Target, a peptidoglycan-recognition protein from Neoptera: MQDPVNSLCPSTVSRAEWGARTPAAEPQPLVVSPVPYVVVHHGGTKKYCYDQNTCSAIVRSYQNYHIDTKGWNDIGYSFVIGEDGHVYEGRGWDFVGAHAPGYNTQSIGICVIGDFSDRLPNEEALTALSDLISCGVDIGKIGEGYHVIGHRQTRDTLCPGDTFYKWVKALPQWTDHPVPLTQSQLIRQLDKTFGVAVVAR

Starting binder, an 82-residue minibinder: LPSYEEQHAALQAHVKRMSTAERYEARNLFIDLTSALDRGDADEQRRAAAGLIDLLGPEKVQFVMGQLGQDFNPAALREMAR

A model of the two together, with the target as the first chain:
């Protein structure tokens, strides 16, 4: 009998279960699959949760902030993790995120609820994070040669917090040399879109 | 909400109707907008977004920005362009 490898994936609280609102626009499918990067985030405020009702309320507040204040189409993360040990479905495995410039089209973004500047997420959250990444590899959404990075490696931010970032750097898959999409690649995409491949950039 | 495929087809049809000069202008304004977003330059964001909305309309601007990994819904783009 096949061992239920998929039972190693953390239970996911669906968008309907945490009370997601309708996205402001249709999500873009990831073209690069499996993804070469996982980007780790924290929420960045000192609001913590240890049960599904409280965590769901915080996930809704992240979605509201991203749509109403940032003007994004939806919550920007692929998944959100609470210190209740649950994984909350963001954009999921198959869609482009809004969480890390230069990486949104080539990564899964995972946010842990809270501010982890001065402490780690609890064991339930760290276990859920590790299990989610392992699940993503097992189901072919994350590449076997993937790298894990902290958000601060993609732009000028303290995210995912100093203490949590030290933990991220200790992961075997961490890299200090992540490769963002370049301006040349962006220009090439735009040249293709508008049919203007006249000049090399 | 229109599907990805419907949006892609609508964009392709619109681009075919644009002049070569307009195609270069749109391409350059997208470069300007993404650079202005990276720098936090609100005046340049407004200028580039307004030009793109004039050329394409906010829905097609949103679609192209999404392909570039940049998320802005049409209402946010209109606000940025004000």
């Amino acid at each position: 009998m096949q061992d239920p490898v998929n039972s190693l994936c953390p239970s996911t609280v669906s968008r309907a279960e945490w009370g997601a609102r309708t996205p402001a626009a249709e999500p873009q499918p990831l073209v690069v699959s499996p993804v070469p990067y996982v980007v780790v985030h924290h929420g960045g405020t000192k609001k913590y949760c240890y049960d599904q009702n409280t965590c769901s309320a915080i996930v809704r507040s992240y979605q509201n902030y991203h749509i109403d204040t940032k003007g994004w189409n939806d919550i920007g993360y692929s998944f959100v993790i609470g210190e209740d040990g649950h994984v909350y479905e963001g954009r999921g495995w198959d869609f482009v995120g809004a969480h890390a410039p230069g990486y949104n089209t080539q990564s899964i973004g995972i946010c842990v609820i809270g501010d982890f500047s001065d402490r780690l997420p609890n064991e339930e959250a760290l276990t859920a994070l590790s299990d989610l990444i392992s699940c993503g590899v097992d189901i072919g959404k994350i590449g076997e040669g993937y790298h894990v990075i902290g958000h601060r490696q993609t732009r000028d931010t303290l995210c995912p917090g100093d203490t949590f970032y030290k933990w991220v750097k200790a992961l075997p898959q961490w890299t200090d040399h992540p490769v963002p999409l370049t301006q040349s690649q962006l220009i090439r995409q735009l040249d293709k879109t508008f049919g203007v491949a006249v000049v090399a950039r | 909400l229109p599907s990805y495929e419907e949006q892609h087809a609508a964009l392709q049809a619109h681009v075919k109707r644009m002049s070569t000069a307009e195609r270069y202008e749109a391409r350059n304004l997208f470069i300007d907008l993404t650079s202005a977003l990276d720098r936090g330059d609100a005046d340049e964001q407004r200028r580039a977004a307004a030009g793109l909305i004039d050329l394409l309309g906010p829905e097609k601007v949103q679609f192209v920005m999404g392909q570039l990994g940049q998320d802005f819904n049409p209402a946010a783009l209109r606000e940025m362009a004000r």

The site has two parts. A helix near the target's C-terminus presents L186, I187, L190, D191 and F194, mostly to the binder's second helix. Target loops around A25, W72 and R91 meet the binder's N-terminus, its fourth helix and the loop that follows. All structures and effects on binding here come from prediction, so they are plausible guesses and not measurements. The starting design is the first reference, and any variant that improves on the reference replaces it.

We begin with I31T/D71Q. Binder I31 packs on target I187, while D71 lies against target W72, N73 and A98, hydrogen-bonding to that asparagine and forming a salt bridge with target R91. The variant scores far below the reference and is dropped. T31 still reaches I187, and Q71 hydrogen-bonds to target N73 and R91, but the salt bridge and the packing on W72 and A98 are gone. Losing the charge is a likely cost, though the smaller, more polar threonine may contribute.

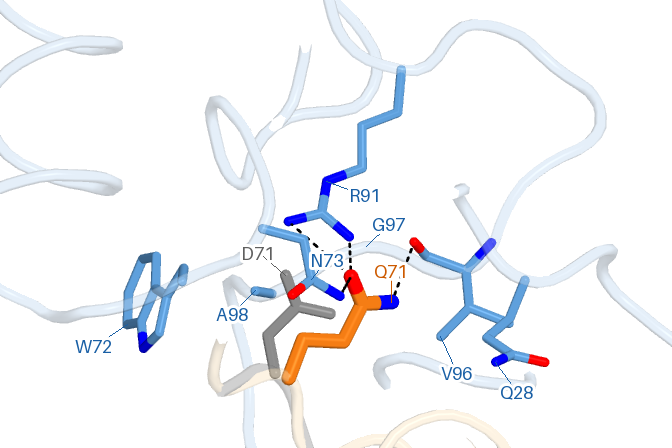
D71Q near target W72, N73, R91 and A98, with the old side chain in gray, the new one in orange and the target's residues in blue. Dashes in these pictures mark polar contacts in a single prediction; some don't hold up in repeat predictions, and the text doesn't count them.

Q67R/F72Y changes two binder residues that only graze the target, Q67 near Q28, Q189 and T193, and F72 near K70, G71 and N73. This pair is expected to enhance affinity and becomes the reference. R67 remains peripheral, but Y72 now packs on target W72, a contact that D71 gives up. The aromatic pairing may be the gain, although neither mutation is tried alone.

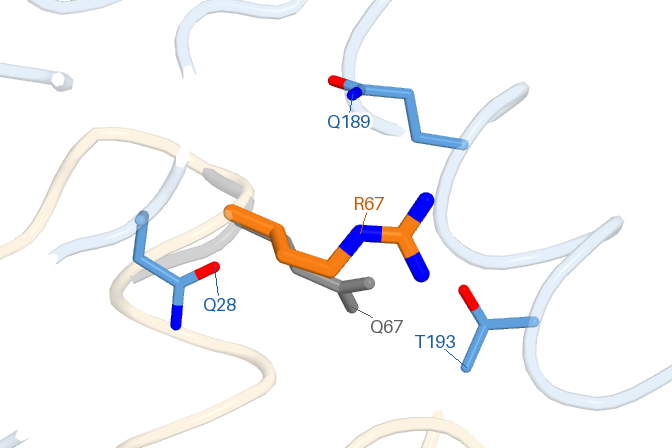
Q67R with target Q28, Q189 and T193.

In V15I/R23K/Y24R, binder V15 and R23 both start out against target F194, and Y24 packs on target V196 and hydrogen-bonds to its backbone. The result is level with the reference, which stays. I15 adds target T193 to its contacts, whereas K23 and R24 hardly reach the target and binder L56 leaves F194. Better packing in one place may offset looser packing in another.

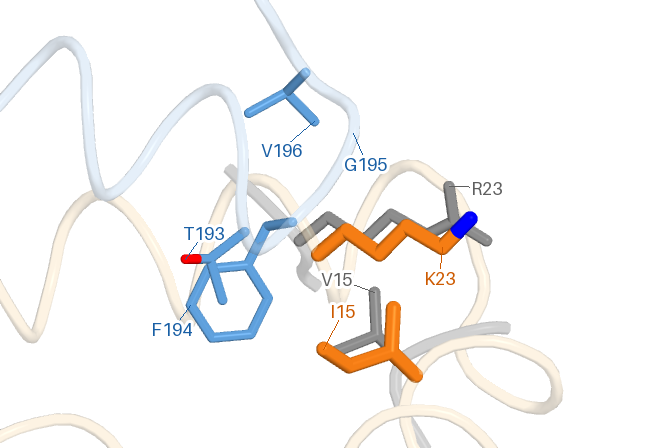
V15I and R23K beside target T193, F194, G195 and V196.

L1I/Q7H/R23Q alters binder L1, which rests on target A25, Q7, which brushes target E26, and R23 on target F194. Predicted affinity falls sharply, and the variant is discarded. I1 finds no steady partner, and D71 loses target A98. Yet H7 packs on E26, Q23 covers F194 and V196, and binder D32 gains a salt bridge to target R201, so the contacts do not readily explain the drop.

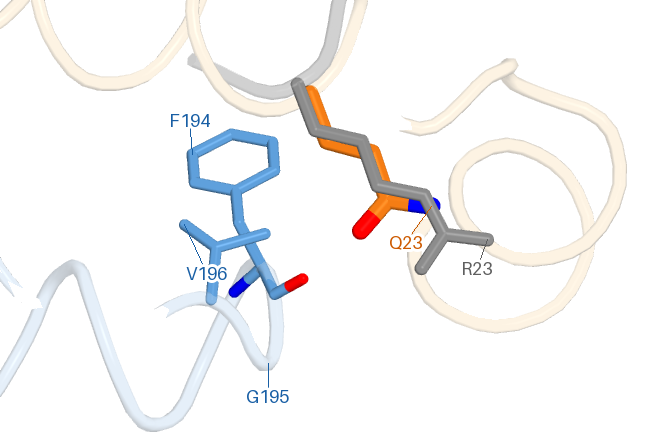
R23Q beside target F194, G195 and V196.

L1A/Y24I replaces the binder's leucine on target A25 and its tyrosine on target V196. It scores about the same as the reference and is not kept. A1 only skims target E26, and I24 keeps the packing on V196 without the hydrogen bond. Neither the leucine's bulk nor that bond appears essential.

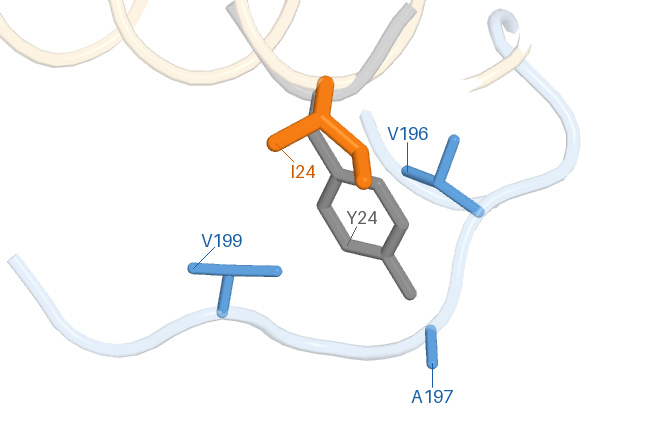
Y24I with target V196, A197 and V199.

Next comes F30Y/Q62Y/G69L. Binder F30 lies on target L190 and F194, Q62 packs on target A25, and the backbone of G69 hydrogen-bonds to target N104. The variant falls far below the reference, and with no reliable placement on the target, its contacts cannot be read. A hydroxyl in a hydrophobic patch, a bulky ring at 62 or a side chain on a loop glycine could each be responsible.

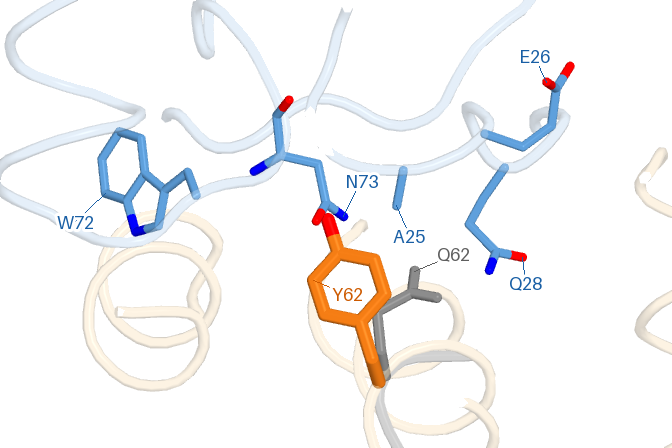
Q62Y, laid onto the earlier design's pose, with target A25, E26, Q28, W72 and N73.

R67Y/A76Q takes the binder's peripheral R67, near target Q189 and T193, together with A76, which sits on target G71. It is expected to reduce affinity greatly, so the reference stands. Y67 packs on Q189 and T193 and hydrogen-bonds to the latter, and Q76 bonds to the backbone of target K70. However, binder Q62, L68 and Y72 lose their packing on target A25, Q189 and W72, respectively. The larger substitutions may make their own contacts by displacing their neighbors.

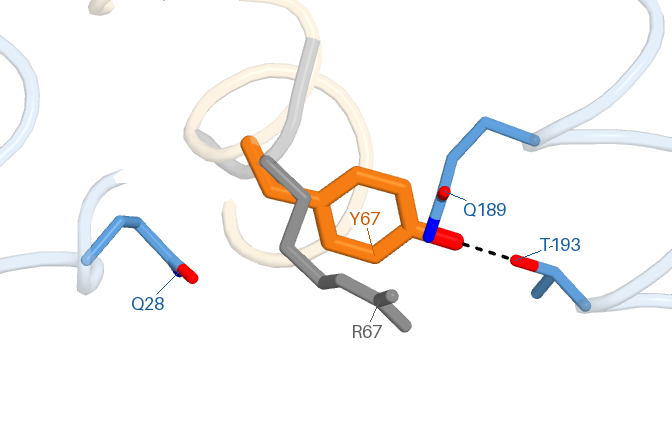
R67Y with target Q28, Q189 and T193.

With L1Q/I31L, the binder contacts in question are L1 on target A25 and I31 on target I187. Predicted affinity is essentially unchanged, and neither mutation is carried forward. Q1 keeps A25 and hydrogen-bonds to the backbone of target P23 and E26, while L31 spans I187 and L190. Exposed hydrogen bonds often gain little over those made with water, and leucine preserves the hydrophobic character of position 31.

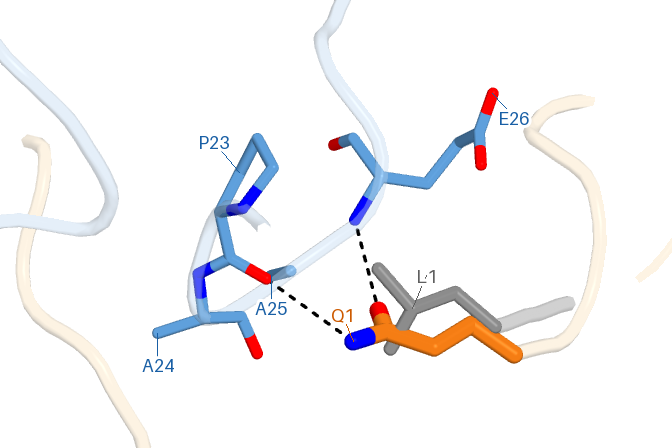
L1Q beside target P23, A24, A25 and E26.

L1V/V15A shortens binder L1, on target A25, and V15, on target F194. This one scores below the reference and is set aside. V1 shifts to target E26, A15 scarcely reaches T193 or F194, and binder Y4 and L68 lose target Q28 and Q189. Thinner cover over F194 is a plausible cause. Still, both variants with a β-branched residue at position 1 fare poorly, so V1 may share the blame.

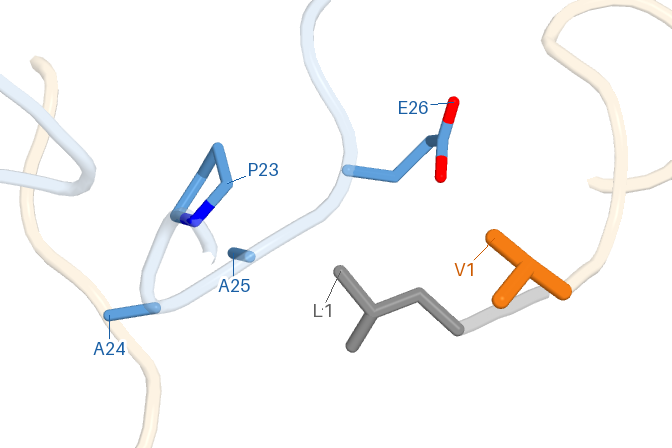
L1V beside target P23, A24, A25 and E26.

V15I/N28D/Q62M involves binder V15 on target F194, N28, which has no steady contact, and Q62 on target A25. The trio scores above the reference and takes its place. I15 packs on both T193 and F194, D28 forms a salt bridge and a backbone hydrogen bond with target R201, and M62 gives A25 a nonpolar partner. The new charge pair is an attractive explanation, especially as I15 also appears in a neutral variant, but its contribution is not isolated.

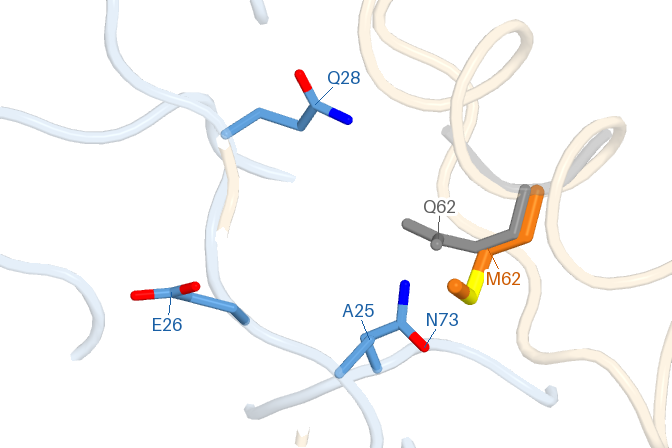
Q62M with target A25, E26, Q28 and N73.

R23F/D71G swaps binder R23, on target F194, and D71, with its bonds to target N73 and R91. A large loss of affinity is predicted, and the reference is retained. F23 packs on target F194 and G195, but G71 makes only glancing contact, and binder I15 and Y24 lose some of theirs. Glycine can supply neither the charge nor the side-chain hydrogen bonds of aspartate, which probably accounts for much of the loss.

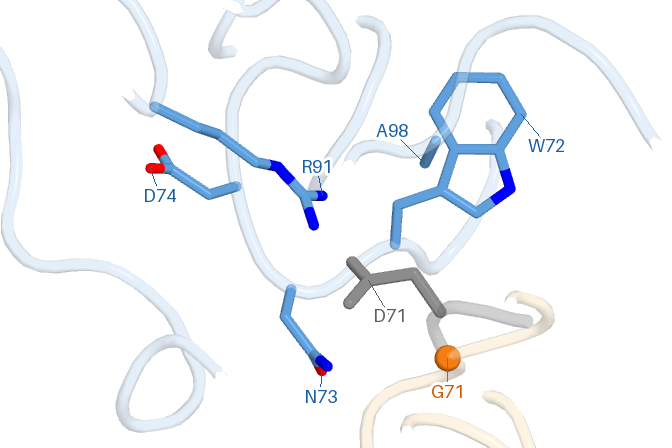
D71G with target W72, N73, D74, R91 and A98.

In Y24F/L68Y, binder Y24 starts on target V196 and V199, with a hydrogen bond to the backbone of A197, and L68 lies on target L186, Q189 and L190. The variant scores on a par with the reference and is not adopted. F24 keeps only V196, while Y68 retains the leucine's partners. The hydroxyl at 24 again looks dispensable, and there seems to be room for a ring at 68.

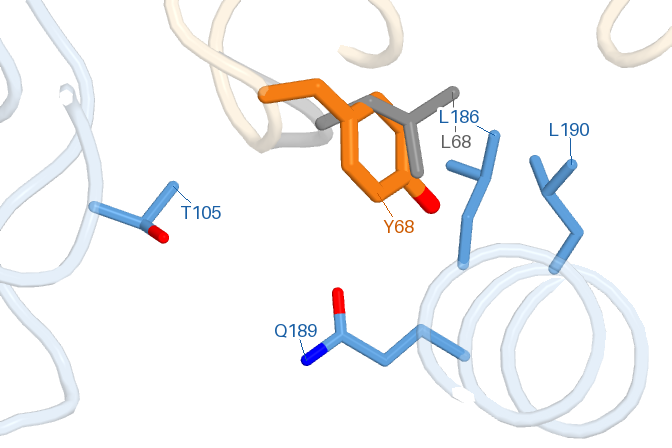
L68Y with target T105, L186, Q189 and L190.

R27K/D71W changes binder R27, which packs on target L190 and pairs with D191, and D71, which pairs with target R91. It scores far below the reference and is dropped. No dependable pose emerges. Lysine at least keeps its charge, whereas tryptophan puts a large neutral ring where a small acid fits, so position 71 is the stronger suspect, in line with the other substitutions there.

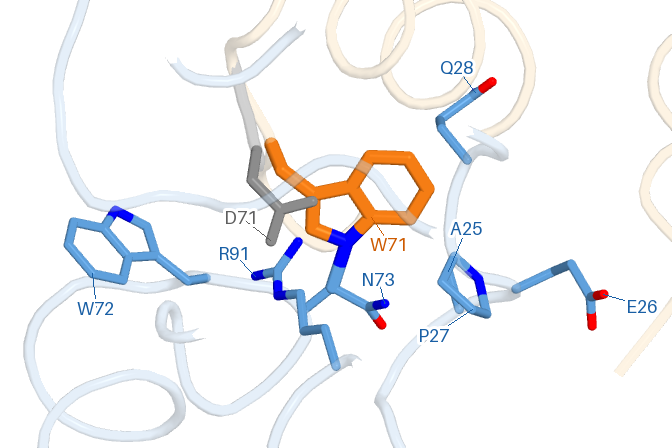
D71W among target A25, E26, P27, Q28, W72, N73 and R91.

P2N/A26V affects binder P2, at the fringe near target E26, and A26, on target F194. Predicted affinity holds steady, and the reference stays. N2 is as marginal as the proline, and V26 still packs on F194, which gains binder V64 as a neighbor but loses L56. The extra bulk seems to rearrange this cluster without improving it.

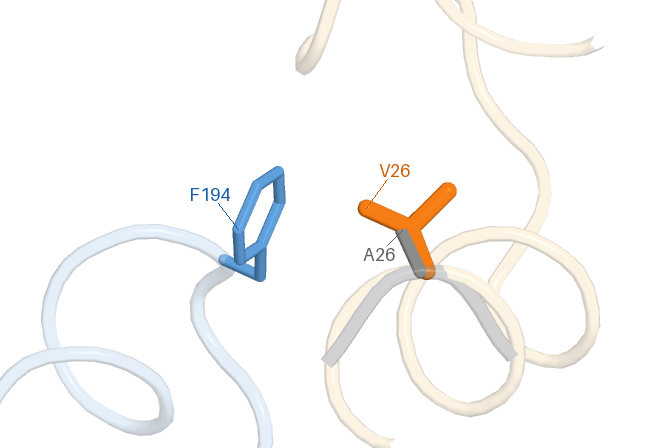
A26V against target F194.

S35D/P74V changes binder S35 in the second helix and P74 in the fifth, neither in steady contact with the target. The pair is expected to enhance affinity and becomes the reference. The new residues make no steady contact either, but binder T34 now packs on target L186, and binder N73 on target W72. Any benefit is presumably indirect, perhaps through how the adjacent residues are positioned.

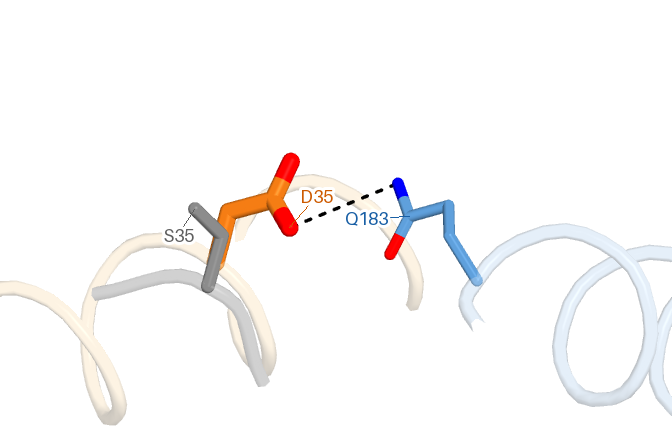
S35D near target Q183.

The best design overall carries V15I/N28D/S35D/Q62M/Q67R/F72Y/P74V. It scores far above the starting binder, and its interface is predicted with confidence.

Final binder: LPSYEEQHAALQAHIKRMSTAERYEARDLFIDLTDALDRGDADEQRRAAAGLIDLLGPEKVMFVMGRLGQDYNVAALREMAR

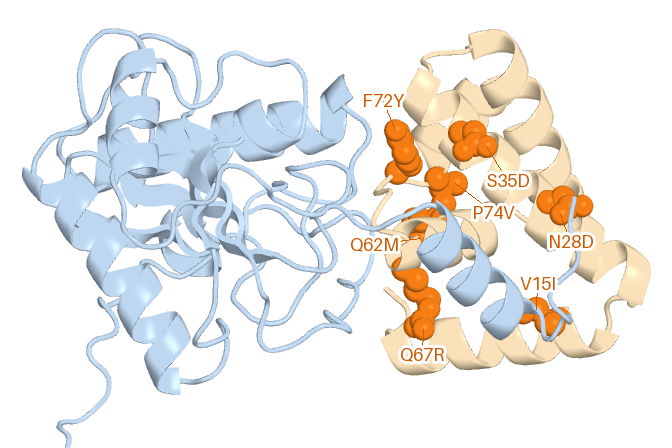
The whole final complex, with the target in pale blue, the binder in pale orange and the side chains that differ from the start as orange spheres.

For this target, the predictions favor nonpolar cover over the helix bearing L186, I187, L190 and F194. Binder I15, A26, F30 and L56 gather around F194, joined by R23, while I31, T34 and L68 cover the rest. Charged partners flank that patch, with binder R27 facing target D191, and binder D28 and D32 facing target R201. At the target's loops, the most consistent preference is for aspartate at binder position 71, paired with target R91 and N73, since every variant replacing it fares much worse, though always alongside another mutation. Backbone hydrogen bonds from binder F63, G69 and N73, and the packing of M62 on target A25, round out that side.

Binder position 24 is permissive, and 26, 31 and 68 appear to accept some other hydrophobic residues. The predictions argue against losing the acid at 71 and, more tentatively, against shrinking 15, making 30 or 31 more polar, putting a β-branched residue at 1, or crowding 62, 67, 69 and 76. Added contacts alone are a poor guide when they come at the expense of existing packing.